Nanobody variants against a LAGLIDADG homing endonuclease

A tyrosine sits among leucines and positively charged side chains on a mostly helical patch of the target, a homing endonuclease LAGLIDADG domain-containing protein from the Microgenomates group. All structures and changes in binding described here are computed, not measured.

Target: MGSSRRVNPTALAYIAGFLDGDGCIKARLDKQPNNKFGWRTRIAVSFTQHTRNRHVLDWIYSQLRNGSIADYPSKNLSEYVITDSKFVERLLKGLKLYVVNKFKQLDLALQLLILKDRFKNKDSFNKGLELALQIRGLNHYHKKHFSSNPVTTDMEGTR

Starting nanobody: QVQLQESGGGLVQAGGSLRLSCAASGFLVSKALVGWYRQAPGKEREFVAAIRPTGLTNYADSVKGRFTISRDNAKNTVYLQMNSLKPEDTAVYYCAAEIARWLDPSKYWGQGTQVTVSS

This is the structural model for those sequences.
């Protein structure tokens, strides 16, 4: 990633606050039979809102210009998801300065993302798996105690 | 030019106290994540404490209750007050700053200051 993209520090602080409330740092294990270990660890970032407030997600997208927003009308829910690993790493490095509630999950996610050889080296793969499981454990705790989305607590790709 | 200059290290008896300083130039400490890390011989560099632009602080479990990070914005300096020091706190202590100029903030390191805790 050679080019810089300006994101206003005020916007980053707002997005970090939104992540703390209605966002999630997701750790995923994707089955990849052709990889050395058969699996690929990934990090995604998501934000959710009731569909009537989708304009908040549209504004966040206008600042980040990466990822996609989907509507789920039967649940009255909209979700903005970012999956590009290089962009997620850059985003989390910026949000690290401002997050309050999800600092630990963010830090663990960055540790996983900087393990560039986790797809080839056994020790790095095992470390990445350990980090992913820790993130998932922390997300379960936060979902149980701190969810701010009363209309649903379940979505495909987890919260 | 971003620069971080640590000071305040030295030799101290177990149970004693030291105050480390990190004087910064080229950026405002109030707008950065500034932290302390340490590295003992033969070990990996480990996180100790950080203070963020919001003023919120984070500590490693091994130092909670004994170490306090603070900053003086007028002097553009971050401090680490280390109390109840133990021999296992012996290490080179480094100041580091993460500065958000773009989405991917740059990380800068000081040269380090030696802390030695004798029994």

Numbering is sequential along each chain, with no antibody scheme. The binder's CDR2 lies against target residues Leu97, Tyr98, Val100 and Phe103, while its CDR3 meets Arg6, Val7 and the helical stretch from Phe87 to Lys96. Each trial mutates the parent, meaning the best design so far.

Trial 1. Does Lys31 to Ile with Arg52 to Asn impair binding to the target?

Result: Yes, predicted binding is impaired. In the parent, Lys31 of CDR1 grazes target Leu97, while Arg52 of CDR2 hydrogen-bonds to the target's Val99 backbone and rests on its Phe103. The variant has no reliable pose, and neither mutation can be blamed alone.

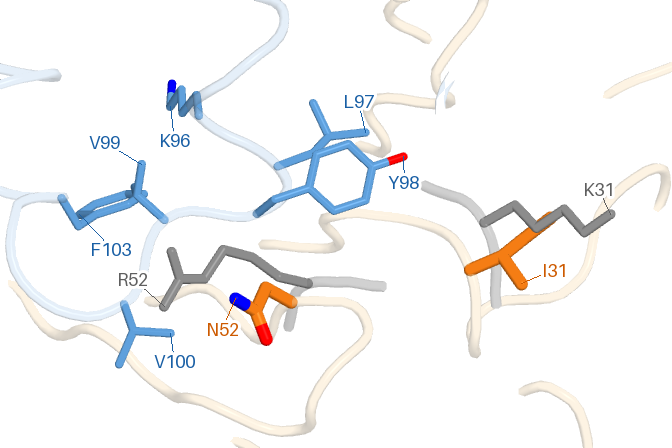
Arg52 to Asn and Lys31 to Ile near target Leu97, Val99 and Phe103, with old side chains gray, new ones orange and target residues blue. The close-ups each come from a single predicted structure, whose polar contacts are dashed; only those that persist from model to model count as bonds in the text.

Trial 2. What would you expect Arg52 to Trp with Trp102 to Tyr to do to binding strength?

Result: Probably weaken it, the prediction says. Arginine's hydrogen-bonding tip is gone, and the CDR3 ring that lies against target Arg6 shrinks. Where the new rings settle is uncertain.

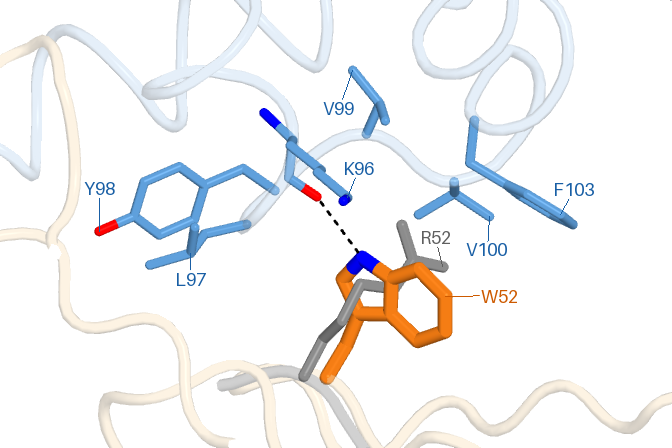
Arg52 to Trp near target Val99 and Phe103.

Trial 3. Judge the variant with Arg52 to Tyr and Asp104 to Gln: does binding drop?

Result: Yes, computed binding drops. Besides replacing Arg52, it removes a negative CDR3 charge beside target Arg90. Either loss could matter, and no dependable structure emerges.

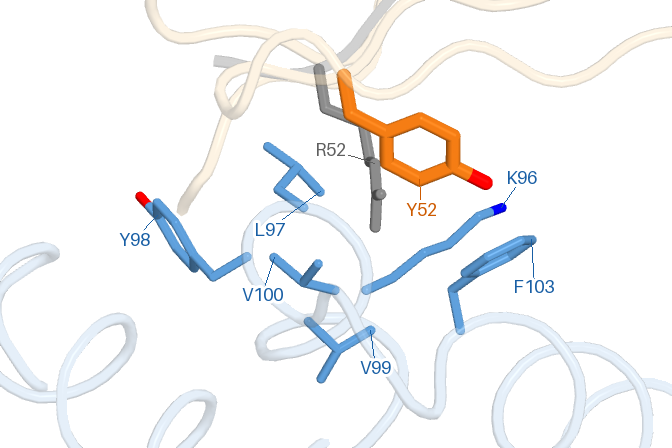
Arg52 to Tyr near target Val99 and Phe103.

Trial 4. After Pro53 to Met, how well does this nanobody bind?

Result: Less well than before, by prediction. Pro53 in CDR2 nestles against target Leu97 and Tyr98. Methionine's placement is unresolved, but a long, flexible chain may suit this spot poorly.

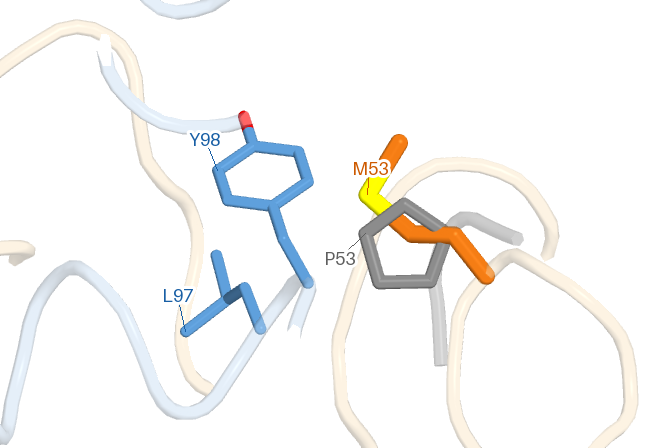
Pro53 to Met beside target Leu97 and Tyr98.

Trial 5. How should Pro105 to Gly rank against the parent?

Result: Below it in predicted binding. Pro105 in CDR3 sits against target Lys93 and Gly94. Glycine plausibly gives up that surface and loosens the loop, though no trustworthy pose confirms this.

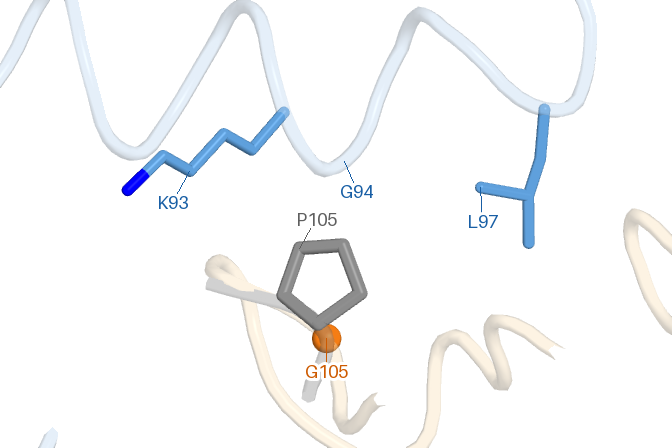
Pro105 to Gly beside target Lys93, Gly94 and Leu97.

Trial 6. How does Leu103 to Lys fare compared with the parent?

Result: It is predicted to fare worse. Leu103 in CDR3 fits among target Val7, Phe87, Arg90 and Leu91. The variant cannot be placed confidently, but lysine would bring a positive charge into a greasy site bordered by arginine.

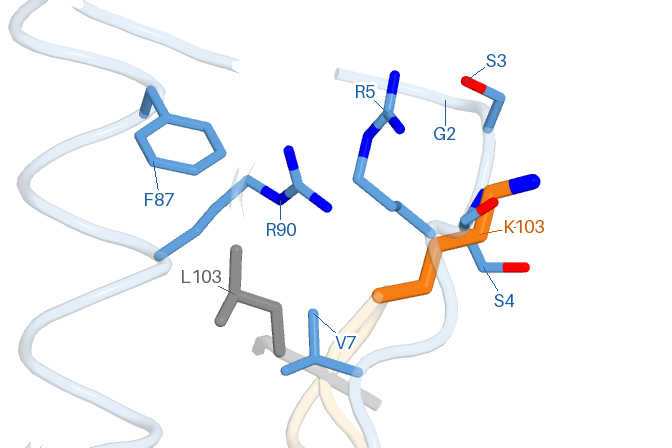
Leu103 to Lys, laid onto the parent's pose, near target Val7, Phe87 and Arg90.

Trial 7. Does Ala100 to Ile impair binding?

Result: Yes, modelled binding is impaired, so the starting design remains the parent. Ala100 in CDR3 only brushes target Leu97 and Tyr98. There may be no room for more bulk, although the new geometry is uncertain.

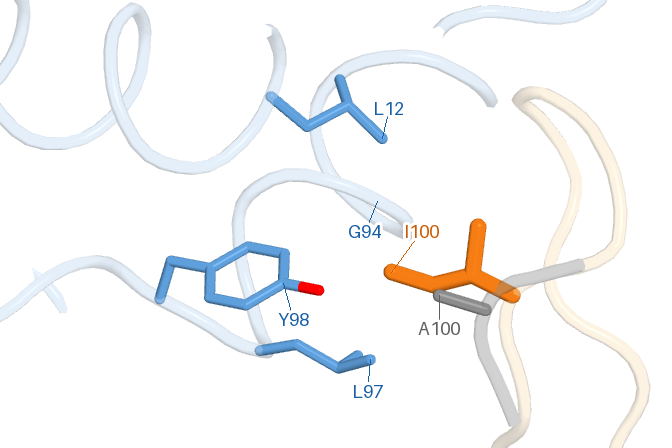
Ala100 to Ile near target Leu97 and Tyr98.

Trial 8. What would you expect Trp102 to Gly to do to binding, if anything?

Result: Strengthen it greatly, the prediction says, and this variant becomes the parent. Tryptophan leans on target Arg6, whereas glycine skims Val7, Pro9, Leu12 and Gly94. Binder Leu103 loses its backbone hydrogen bond to target Gly94 but now reaches Leu12. Removing the ring probably lets the loop seat its leucine more fully.

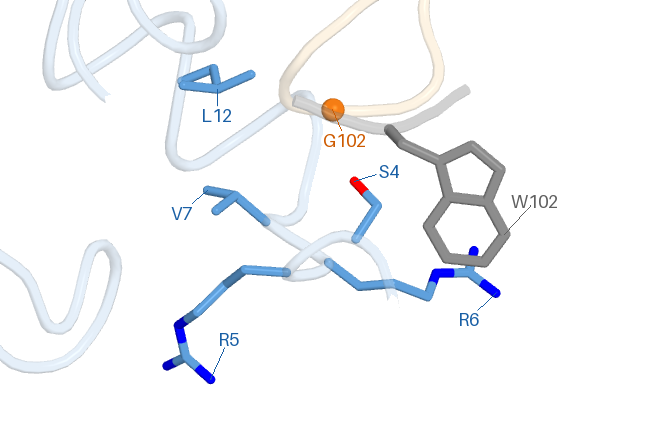
Trp102 to Gly near target Arg6, Val7 and Leu12.

Trial 9. Judge Arg52 to Val with Pro105 to Asn: does binding drop?

Result: Yes, predicted binding drops. Val52 keeps target Leu97 but loses Phe103 and the Val99 hydrogen bond. Asn105 trades packing against target Lys93, Gly94 and Leu97 for a hydrogen bond to the Lys93 backbone. New contacts elsewhere, including a salt bridge from binder Asp61 to target Lys104, apparently fail to compensate.

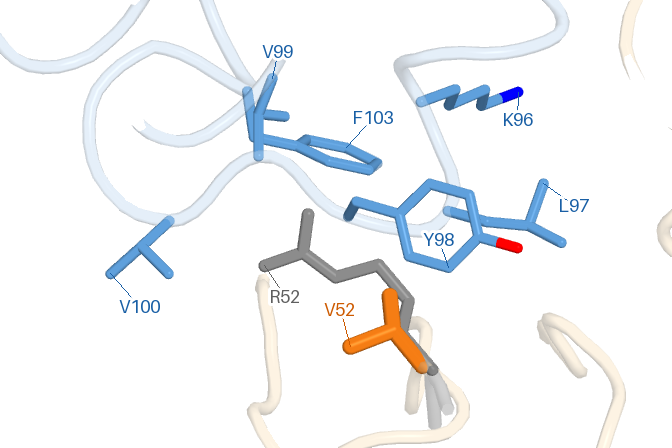
Arg52 to Val near target Leu97, Val99 and Phe103.

Trial 10. After Pro53 to Val, how well does this nanobody bind?

Result: It is expected to bind less well. Valine retains the packing against target Leu97 and Tyr98 and adds a backbone hydrogen bond with Leu97, so the contacts do not explain the decline.

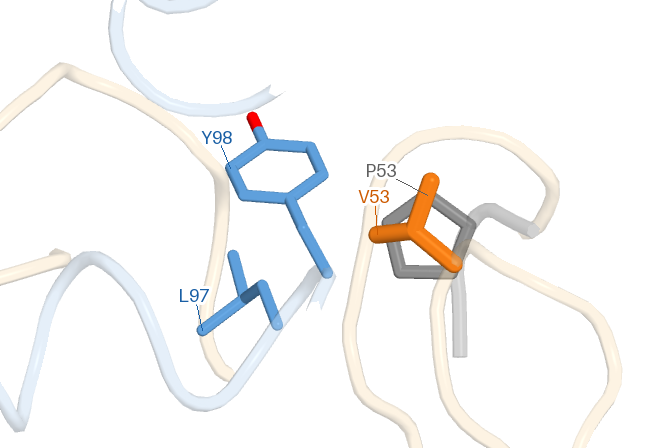
Pro53 to Val beside target Leu97 and Tyr98.

Trial 11. How should Pro53 to Val with Leu56 to Phe rank against the parent?

Result: Above it in computed binding, and both mutations carry forward. Val53 again bonds to target Leu97. In CDR2, Phe56 keeps leucine's contact with target Val100 and adds Phe103, while binder Arg52 loses its bond to target Val99. Since Val53 alone ranks lower, the gain points to Phe56, perhaps through aromatic packing.

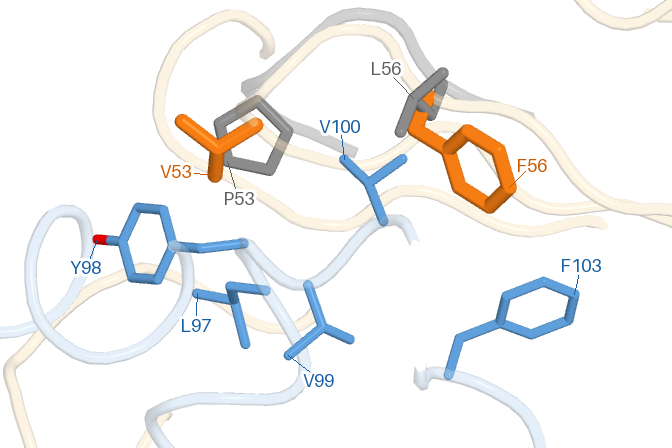
Pro53 to Val and Leu56 to Phe near target Leu97, Tyr98, Val100 and Phe103.

Trial 12. Briefly, how does Ala100 to Phe with Asp104 to Glu fare against the parent?

Result: It is predicted to fare far worse, with no reliable pose. Phenylalanine may crowd target Leu97 and Tyr98, and the longer acid may disturb Asp104's salt bridge to target Arg90. Their effects cannot be separated.

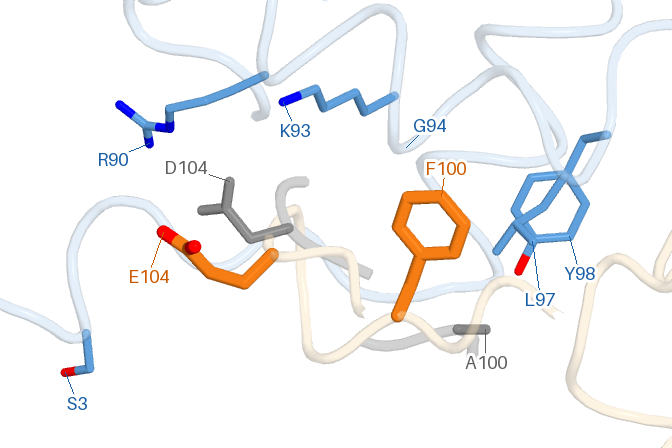
Ala100 to Phe and Asp104 to Glu near target Arg90, Leu97 and Tyr98.

Trial 13. Does Glu98 to Asp with Pro105 to Val impair binding?

Result: No, it improves predicted binding and becomes the parent. The shorter CDR3 acid gives up a salt bridge to target Lys96 and now only grazes it. Val105 keeps target Lys93 but not Gly94 or Leu97, and binder Asp104 stops packing against target Arg90. These losses leave the improvement unexplained.

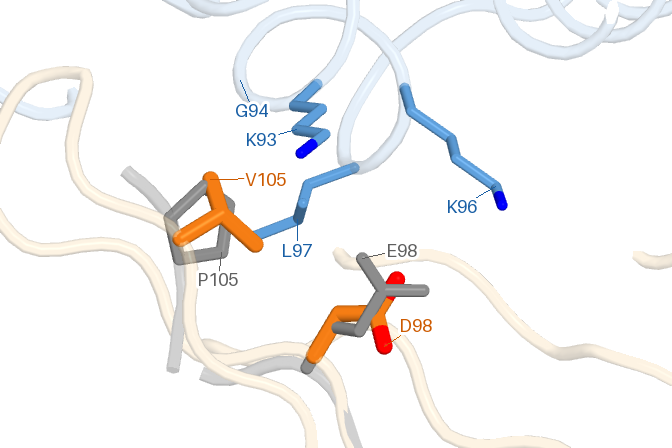
Pro105 to Val and Glu98 to Asp near target Lys93 and Lys96.

Trial 14. What would you expect Asp98 to Thr with Gly102 to Ala to do to binding?

Result: Weaken it greatly, by prediction. Threonine removes a negative charge near target Lys96, and alanine adds a methyl where glycine skims target Val7 and Leu12. Either could be responsible, and the bound arrangement is unresolved.

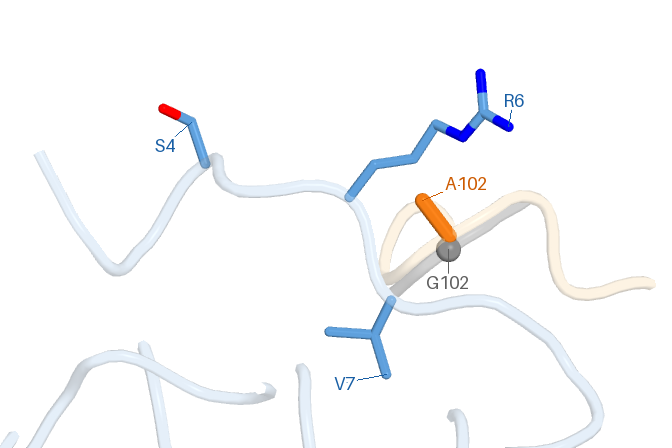
Gly102 to Ala near target Ser4, Arg6 and Val7.

Trial 15. Judge Asn58 to Thr with Gly102 to Asn: does binding drop?

Result: Yes, modelled binding drops. Thr58 in CDR2 touches target Phe103, as asparagine does. Asn102 leans on target Arg6 and hydrogen-bonds to the Val7 backbone. Glycine's flexibility may be worth more than these contacts, though Thr58 could also contribute.

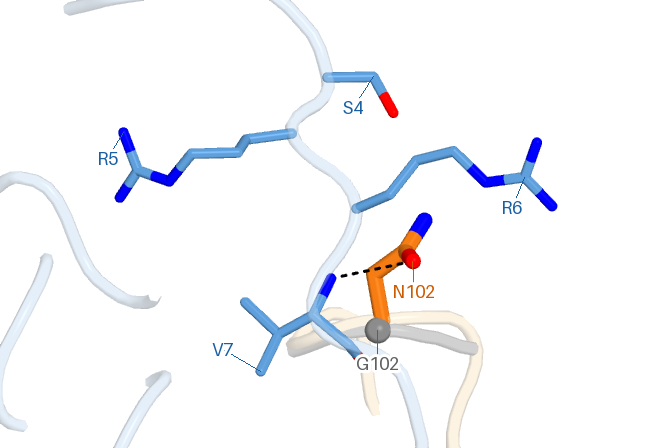
Gly102 to Asn near target Arg6 and Val7.

Trial 16. After Asp98 to Glu and Gly102 to Asp, how well does this nanobody bind?

Result: It is expected to bind less well, so the parent stays. Glu98 regains its salt bridge to target Lys96, and Asp102 meets target Arg6 and hydrogen-bonds to the Val7 backbone. The added contacts do not account for the decline.

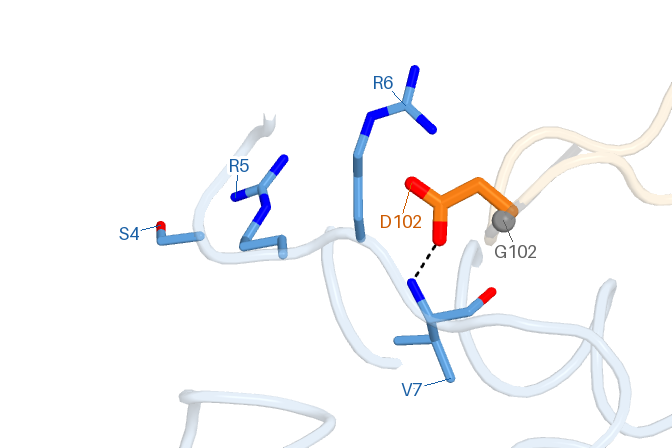
Gly102 to Asp near target Arg6 and Val7.

The best design overall comes from trial 13 and is predicted to bind far better than the start. It carries Pro53 to Val, Leu56 to Phe, Glu98 to Asp, Trp102 to Gly and Pro105 to Val.

Final nanobody: QVQLQESGGGLVQAGGSLRLSCAASGFLVSKALVGWYRQAPGKEREFVAAIRVTGFTNYADSVKGRFTISRDNAKNTVYLQMNSLKPEDTAVYYCAADIARGLDVSKYWGQGTQVTVSS

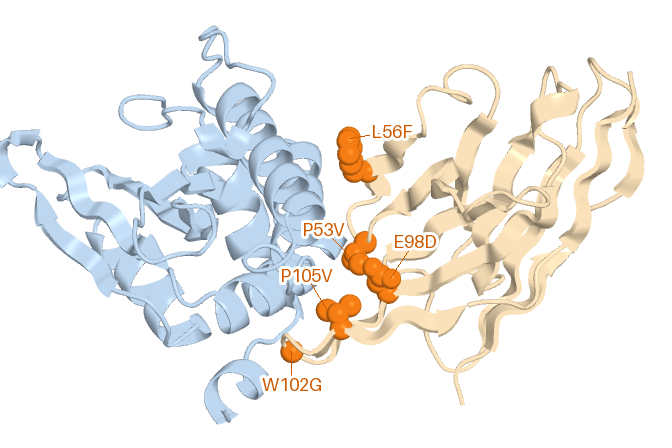
The final complex, with the target pale blue, the binder pale orange and side chains that differ from the start as orange spheres.

Against this target, the predictions favor a binder with two largely hydrophobic anchors. In CDR3, they favor Leu103 among target Val7, Leu12, Phe87, Arg90 and Leu91, with glycine beside it at 102. In CDR2, they favor an aromatic residue at 56 against target Val100 and Phe103, accompanied by compact Val53 against target Leu97 and Tyr98. Binder Arg52, which ends up hydrogen-bonded to the target's Lys96 backbone, looks worth keeping, although it is only ever replaced alongside another mutation. Asp98 and Val105 are favored as a pair.

On the binder, the predictions disfavor lysine at 103, added bulk at 100, tryptophan at 102, methionine at 53 and glycine at 105. An extra hydrogen bond or salt bridge does not by itself signal better predicted binding.